The starting design is a 64-residue minibinder that lays two helices against a largely helical face of the competence protein ComFB. None of the binders here has been made or assayed; the structures and the effects on binding are all predictions.

Target: MTKEGLVMQRVHNVMEDAVADLLQQQWRNLPAACHCDGCKADVYALTLNRLKPHYVRMPVGSMYVKAHLMTVQSRATILTALTESVKIISADPHH

Starting design: EHPIVRAFKNAAYASFDSLALFILTHFEGEERRELMEDLQERGSDFVRRITEKLERIARRRSGQ

Computed backbone of the complex, before any changes:
Amino acid sequence: MTKEGLVMQRVHNVMEDAVADLLQQQWRNLPAACHCDGCKADVYALTLNRLKPHYVRMPVGSMYVKAHLMTVQSRATILTALTESVKIISADPHH
Amino acid sequence: EHPIVRAFKNAAYASFDSLALFILTHFEGEERRELMEDLQERGSDFVRRITEKLERIARRRSGQ
Repeated sequence: MTKEGLVMQRVHNVMEDAVADLLQQQWRNLPAACHCDGCKADVYALTLNRLKPHYVRMPVGSMYVKAHLMTVQSRATILTALTESVKIISADPHH
Repeated sequence: EHPIVRAFKNAAYASFDSLALFILTHFEGEERRELMEDLQERGSDFVRRITEKLERIARRRSGQ
């Protein structure tokens, strides 16, 4: 039992997974002024805050949403947000 | 999902990601929006059409 006395079913934003996958694949190709881990994390966080979340109940809902999100349209939406976030972070890096 | 279909999708998505980044890097405004919309529409159709063909090929190879 937790301190709260309840166990909540796990709820997860699958956009965290989708954005992380594309960021990892494309980080070297994104036109960032600095490619350090801090700037990468800032781009990741900003991108998540600029996209609509997709919360699901784990684990069954995660598999369905992952399949739906791995389309050309979803990838394009995420890459657009990543590129915009890179522009923002590059103009004001925190290192 | 048949392994050949999965391999095709992985290759296709990697290619579309590269084209998307090209558009996002070299264009802005209305031109960028038009090119990204066209890439998304044509890309989705291409993946669907080839997946259907690959599934038929896989069924023929299995003797169905």

On binder helix 1, Y13 hydrogen-bonds to the backbone of target M70 and rests against target V72 and R75, while F16 also meets V72. Binder D17 forms a salt bridge with target R75. Further along, binder L21 lies against target Q26 and L79, and binder L24 covers target L79, T80 and T83. In the binder's loop, E28 pairs with target K87. From helix 2, R32 pairs with target E84 but sits near the like-charged K87, M36 and Q40 meet target A76, and Q40 and S44 reach target Q73.

## Design 1: T25L

The binder bearing T25L is predicted to engage the target more tightly than the starting design does. Binder T25, at the end of helix 1, has no consistent partner, whereas leucine reaches P31 in a target loop. Binder L21 also gains target N29, while binder L24 loses target T83 and the bridge from binder R32 to target E84 opens. Covering the nonpolar proline ring probably outweighs those losses. T25L is carried forward.

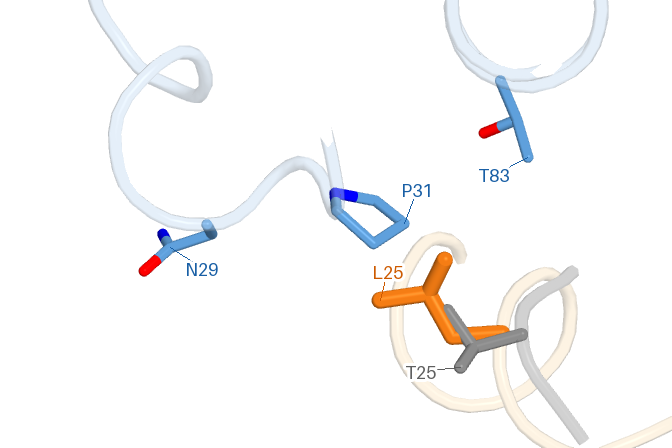
T25L with target N29, P31 and T83, showing the old side chain in gray, the new one in orange and target residues in blue. Throughout, dashed lines are the polar contacts of just the one model drawn; the text counts only contacts that most of the models share.

## Design 2: S44T

S44T seems to leave predicted affinity intact. In the running best, S44 on helix 2 only grazes target V72 and Q73; threonine makes a hydrogen bond to Q73. Such a bond may gain little over the bonds to water it replaces. Serine stays.

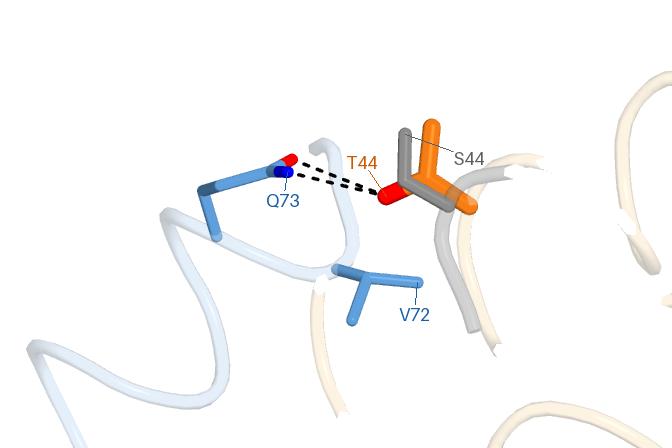
S44T beside target V72 and Q73.

## Design 3: E28A

With E28A, binding to the target drops sharply, according to the model. The binder's loop glutamate makes only a glancing contact with target K87 in the running best, yet the alanine variant cannot be placed reliably on the target. So faint a contact does not explain so large a loss. E28 is retained.

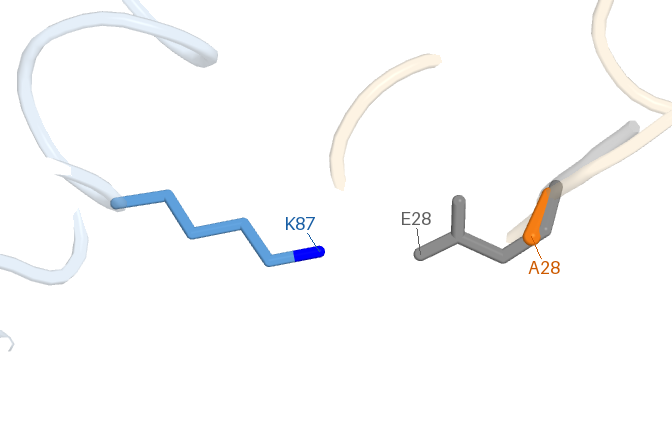
E28A with target K87.

## Design 4: D17L

Here the substitution is D17L, and predicted binding is greatly diminished by it. Binder D17, midway along helix 1, pairs with target R75 and leans on target L79; with leucine, no dependable arrangement of the complex emerges. Leucine might suit L79, but it cannot balance the arginine's charge, which suggests that the salt bridge is what matters. Aspartate stays.

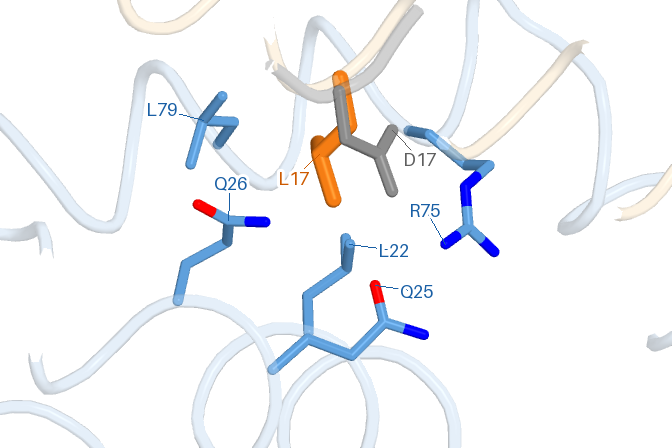
D17L among target L22, Q25, Q26, R75 and L79.

## Design 5: L21N

Under L21N, computed affinity for the target goes down steeply. Binder L21 lies against target Q26 and N29, and the asparagine variant has no well-defined binding position. Those neighbors have polar tips, but leucine probably fits against their carbon portions, which a shorter, more strongly hydrated amide would cover poorly. The running best keeps leucine.

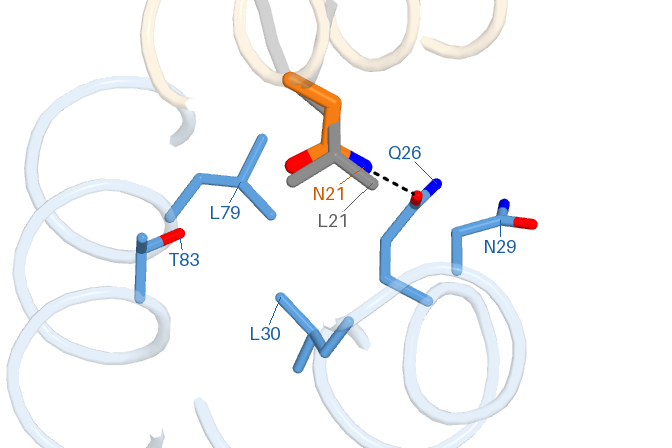
L21N with target Q26, N29, L30, L79 and T83.

## Design 6: G43F

Against the target, the G43F variant is predicted to perform better than the running best. Glycine on binder helix 2 scarcely reaches target V72, while the phenyl ring settles against it. The gain plausibly comes from burying more of this valine, and replacing glycine may also steady the helix. G43F joins T25L in the running best.

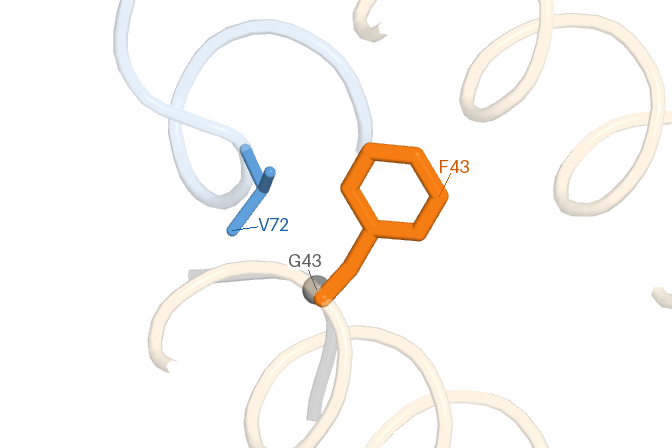
G43F next to target V72.

## Design 7: E28G

The binder bearing E28G is expected to engage the target about as tightly as the running best does. Neither glutamate nor glycine holds a lasting target contact from this loop. The charge therefore looks dispensable, and its removal is an unlikely explanation for the alanine result. Glycine may allow a loop shape that alanine resists, though that is conjecture. E28 stays.

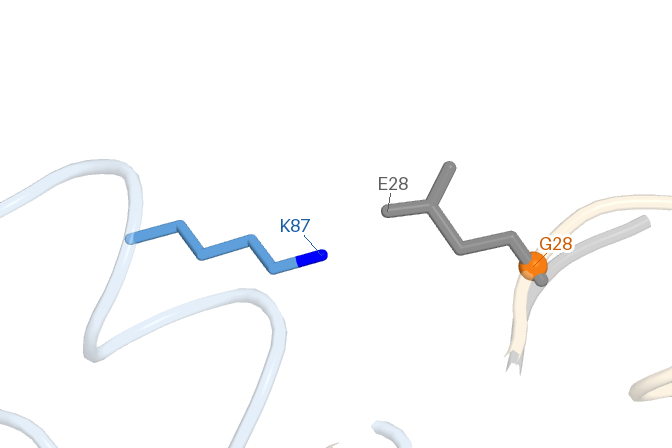
E28G with target K87.

## Design 8: V47I

V47I seems to enhance modelled affinity. Valine on binder helix 2 makes no regular contact with the target, and isoleucine, larger by one carbon, just brushes target V72. That may help enclose the valine, although so light a touch is only a partial explanation. V47I is carried forward, giving T25L+G43F+V47I.

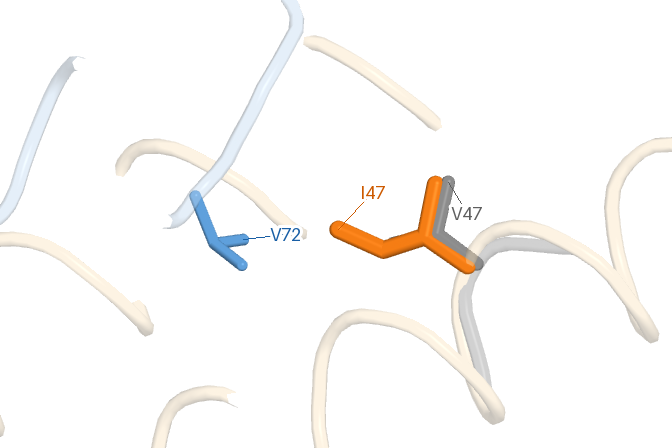
V47I near target V72.

## Design 9: L19I

With L19I, binding holds about steady in the model. This position on binder helix 1 has no persistent target partner with either side chain, so exchanging one hydrophobic isomer for the other presumably leaves the interface alone. Leucine is kept.

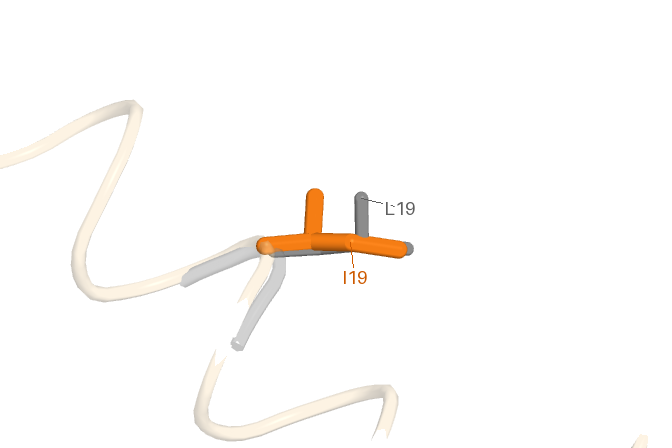
L19I, with no target residue close enough to be drawn.

## Design 10: E28G

Here E28G is examined with I47 now in the binder, and predicted binding is essentially unaffected by it. Glutamate skims target K87 in this background and glycine loses that contact, again suggesting that the pairing contributes little. The running best is unchanged.

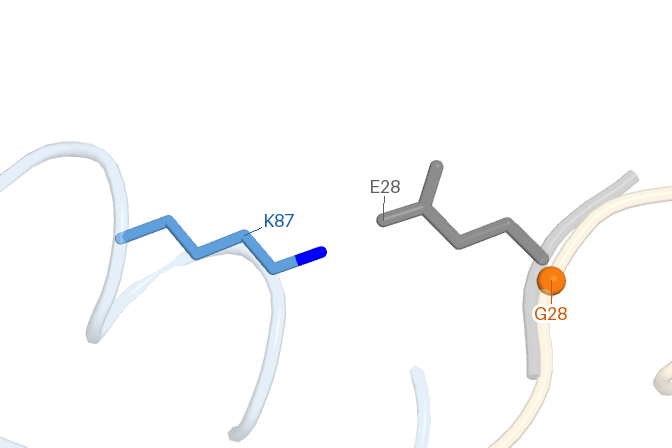
E28G shown alongside target K87.

## Design 11: L21E

Under L21E, predicted affinity goes down. Glutamate keeps leucine's contact with target Q26, gives up target N29 and hydrogen-bonds to target T83, while binder R32 regains its bridge to target E84. The new polar interactions apparently do not repay the cost of losing nonpolar surface and partly dehydrating a carboxylate. L21 stays.

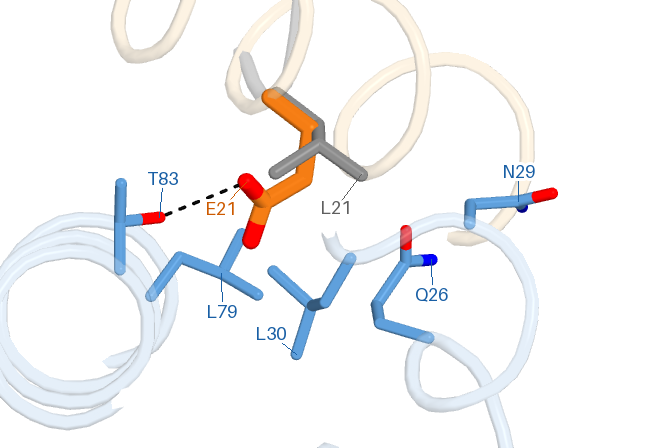
L21E among target Q26, N29, L30, L79 and T83.

## Design 12: L21H

Against the target, the L21H variant is computed to perform far worse than the running best. Histidine leaves target Q26, lies against target N29 and L30, and hydrogen-bonds to the N29 backbone. Binder R32 again pairs with target E84, but binder Q40 loses target V72. This polar replacement fares poorly like the others, and its rigid ring may also nudge the binder out of position. It is not adopted.

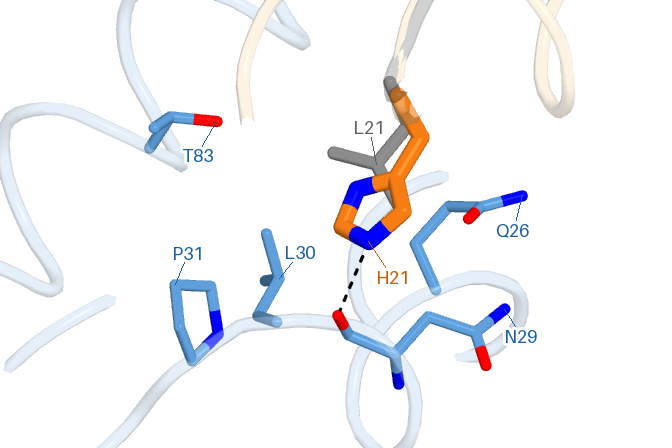
L21H with target Q26, N29, L30, P31 and T83.

## Design 13: L24P

The binder bearing L24P is predicted to engage the target less tightly than the running best does. Leucine spans target L79, T80 and T83; proline keeps only the threonines. Binder L21 picks up target L79, binder L25 picks up target T83, and binder R32 bridges to target E84. These adjustments apparently cannot offset proline's shorter reach and likely strain on helix 1. L24 remains.

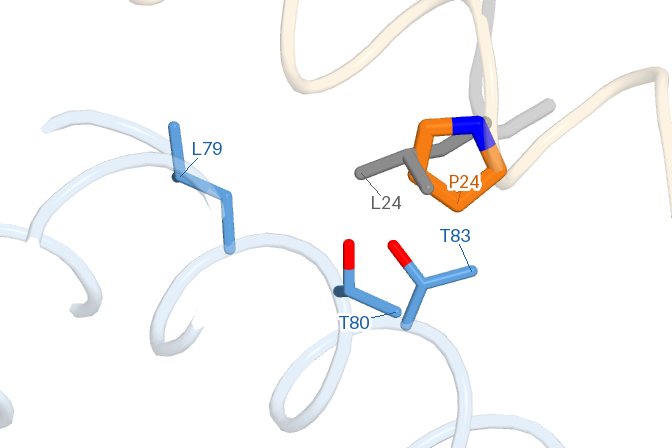
L24P facing target L79, T80 and T83.

## Design 14: A20S

A20S seems to leave computed affinity much as it is. Alanine and serine both sit at the edge of contact with target L79. Binder L24 slips off target T83, while binder R32 moves away from the repulsive charge of target K87. These effects may be minor or may cancel, and alanine stays on helix 1.

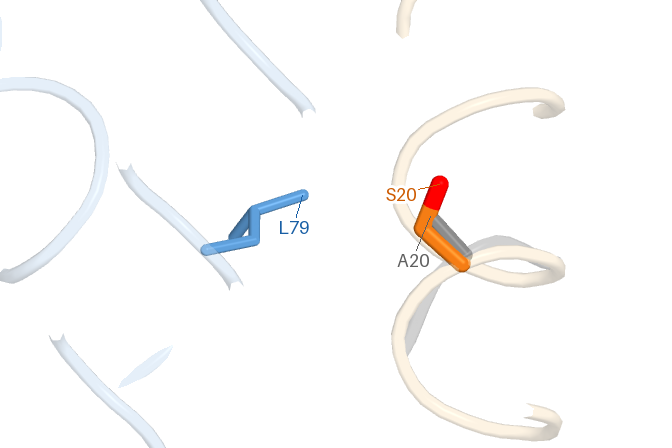
A20S beside target L79.

## Design 15: Q40L

With Q40L, modelled binding holds roughly steady. Glutamine on binder helix 2 rests on target V72 and A76. Leucine keeps V72 but trades A76 for target Q73, and binder M36 loses A76 too. The packing looks redistributed rather than improved, and Q40 is retained.

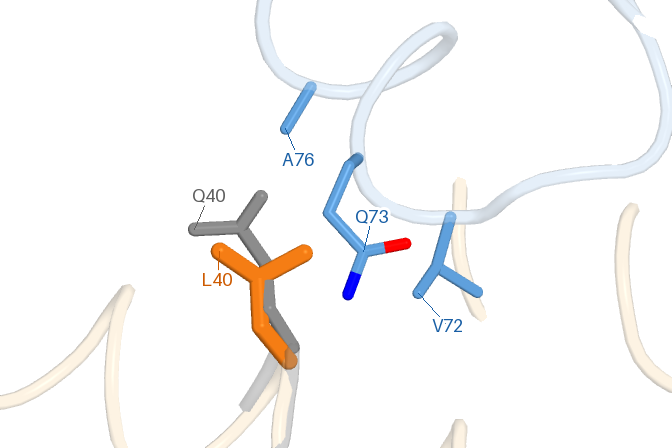
Q40L with target V72, Q73 and A76.

## Design 16: L24K

Here the substitution is L24K, and predicted binding is severely diminished by it. Binder L24 covers target L79, T80 and T83, whereas the lysine variant finds no convincing seat on the target. The target's leucine and threonine methyl groups probably form a patch that accommodates a charged amine badly. Leucine stays.

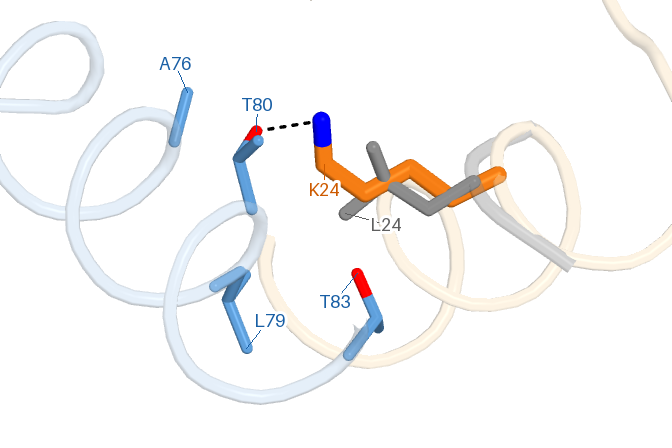
L24K with target A76, L79, T80 and T83.

## Design 17: Y13W

Under Y13W, expected affinity goes down. Binder Y13 nestles against target M70, V72 and R75 and hydrogen-bonds to the M70 backbone. Tryptophan keeps V72 and R75 and adds target T71, but loses both the packing and the bond at M70; binder F16 also loses target A76. The bulkier ring apparently cannot stand in for tyrosine's well-placed hydroxyl. Y13 is kept.

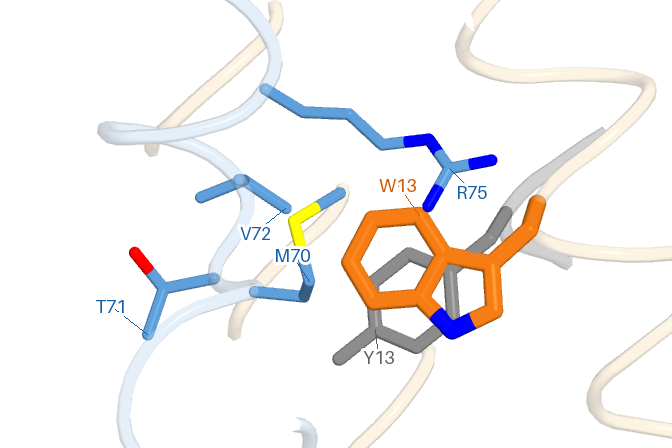
Y13W with target M70, T71, V72 and R75.

## The final design

The best design overall is T25L+G43F+V47I, which has a confidently modelled interface and is predicted to bind far better than the start.

Final design: EHPIVRAFKNAAYASFDSLALFILLHFEGEERRELMEDLQERFSDFIRRITEKLERIARRRSGQ

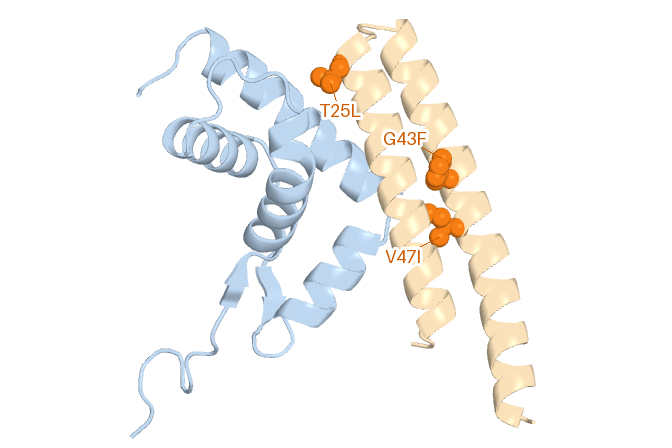
The whole final complex, with the target in pale blue, the binder in pale orange and the side chains that differ from the start as orange spheres.

The predictions favor a binder whose first helix carries most of the interface. They favor tyrosine at binder position 13 to bond to the target M70 backbone, aspartate at 17 opposite target R75, leucine at 21 against target Q26 and N29, and leucine at 24 over target L79, T80 and T83. Larger nonpolar side chains help at the margins: binder L25 by target P31, and binder F43 and I47 near target V72. Neither F43 nor I47 is among the final model's firm contacts, so part of their benefit may be indirect.

The predictions disfavor leucine at binder position 17, tryptophan at 13, polar or charged residues at 21, lysine or proline at 24 and, for unclear reasons, alanine at 28. The substitutions tried at 19, 20, 40 and 44 make little difference. Added hydrogen bonds bring no predicted gain here, so the favored approach is to preserve the polar anchors at binder Y13 and D17 and extend nonpolar packing around the existing interface.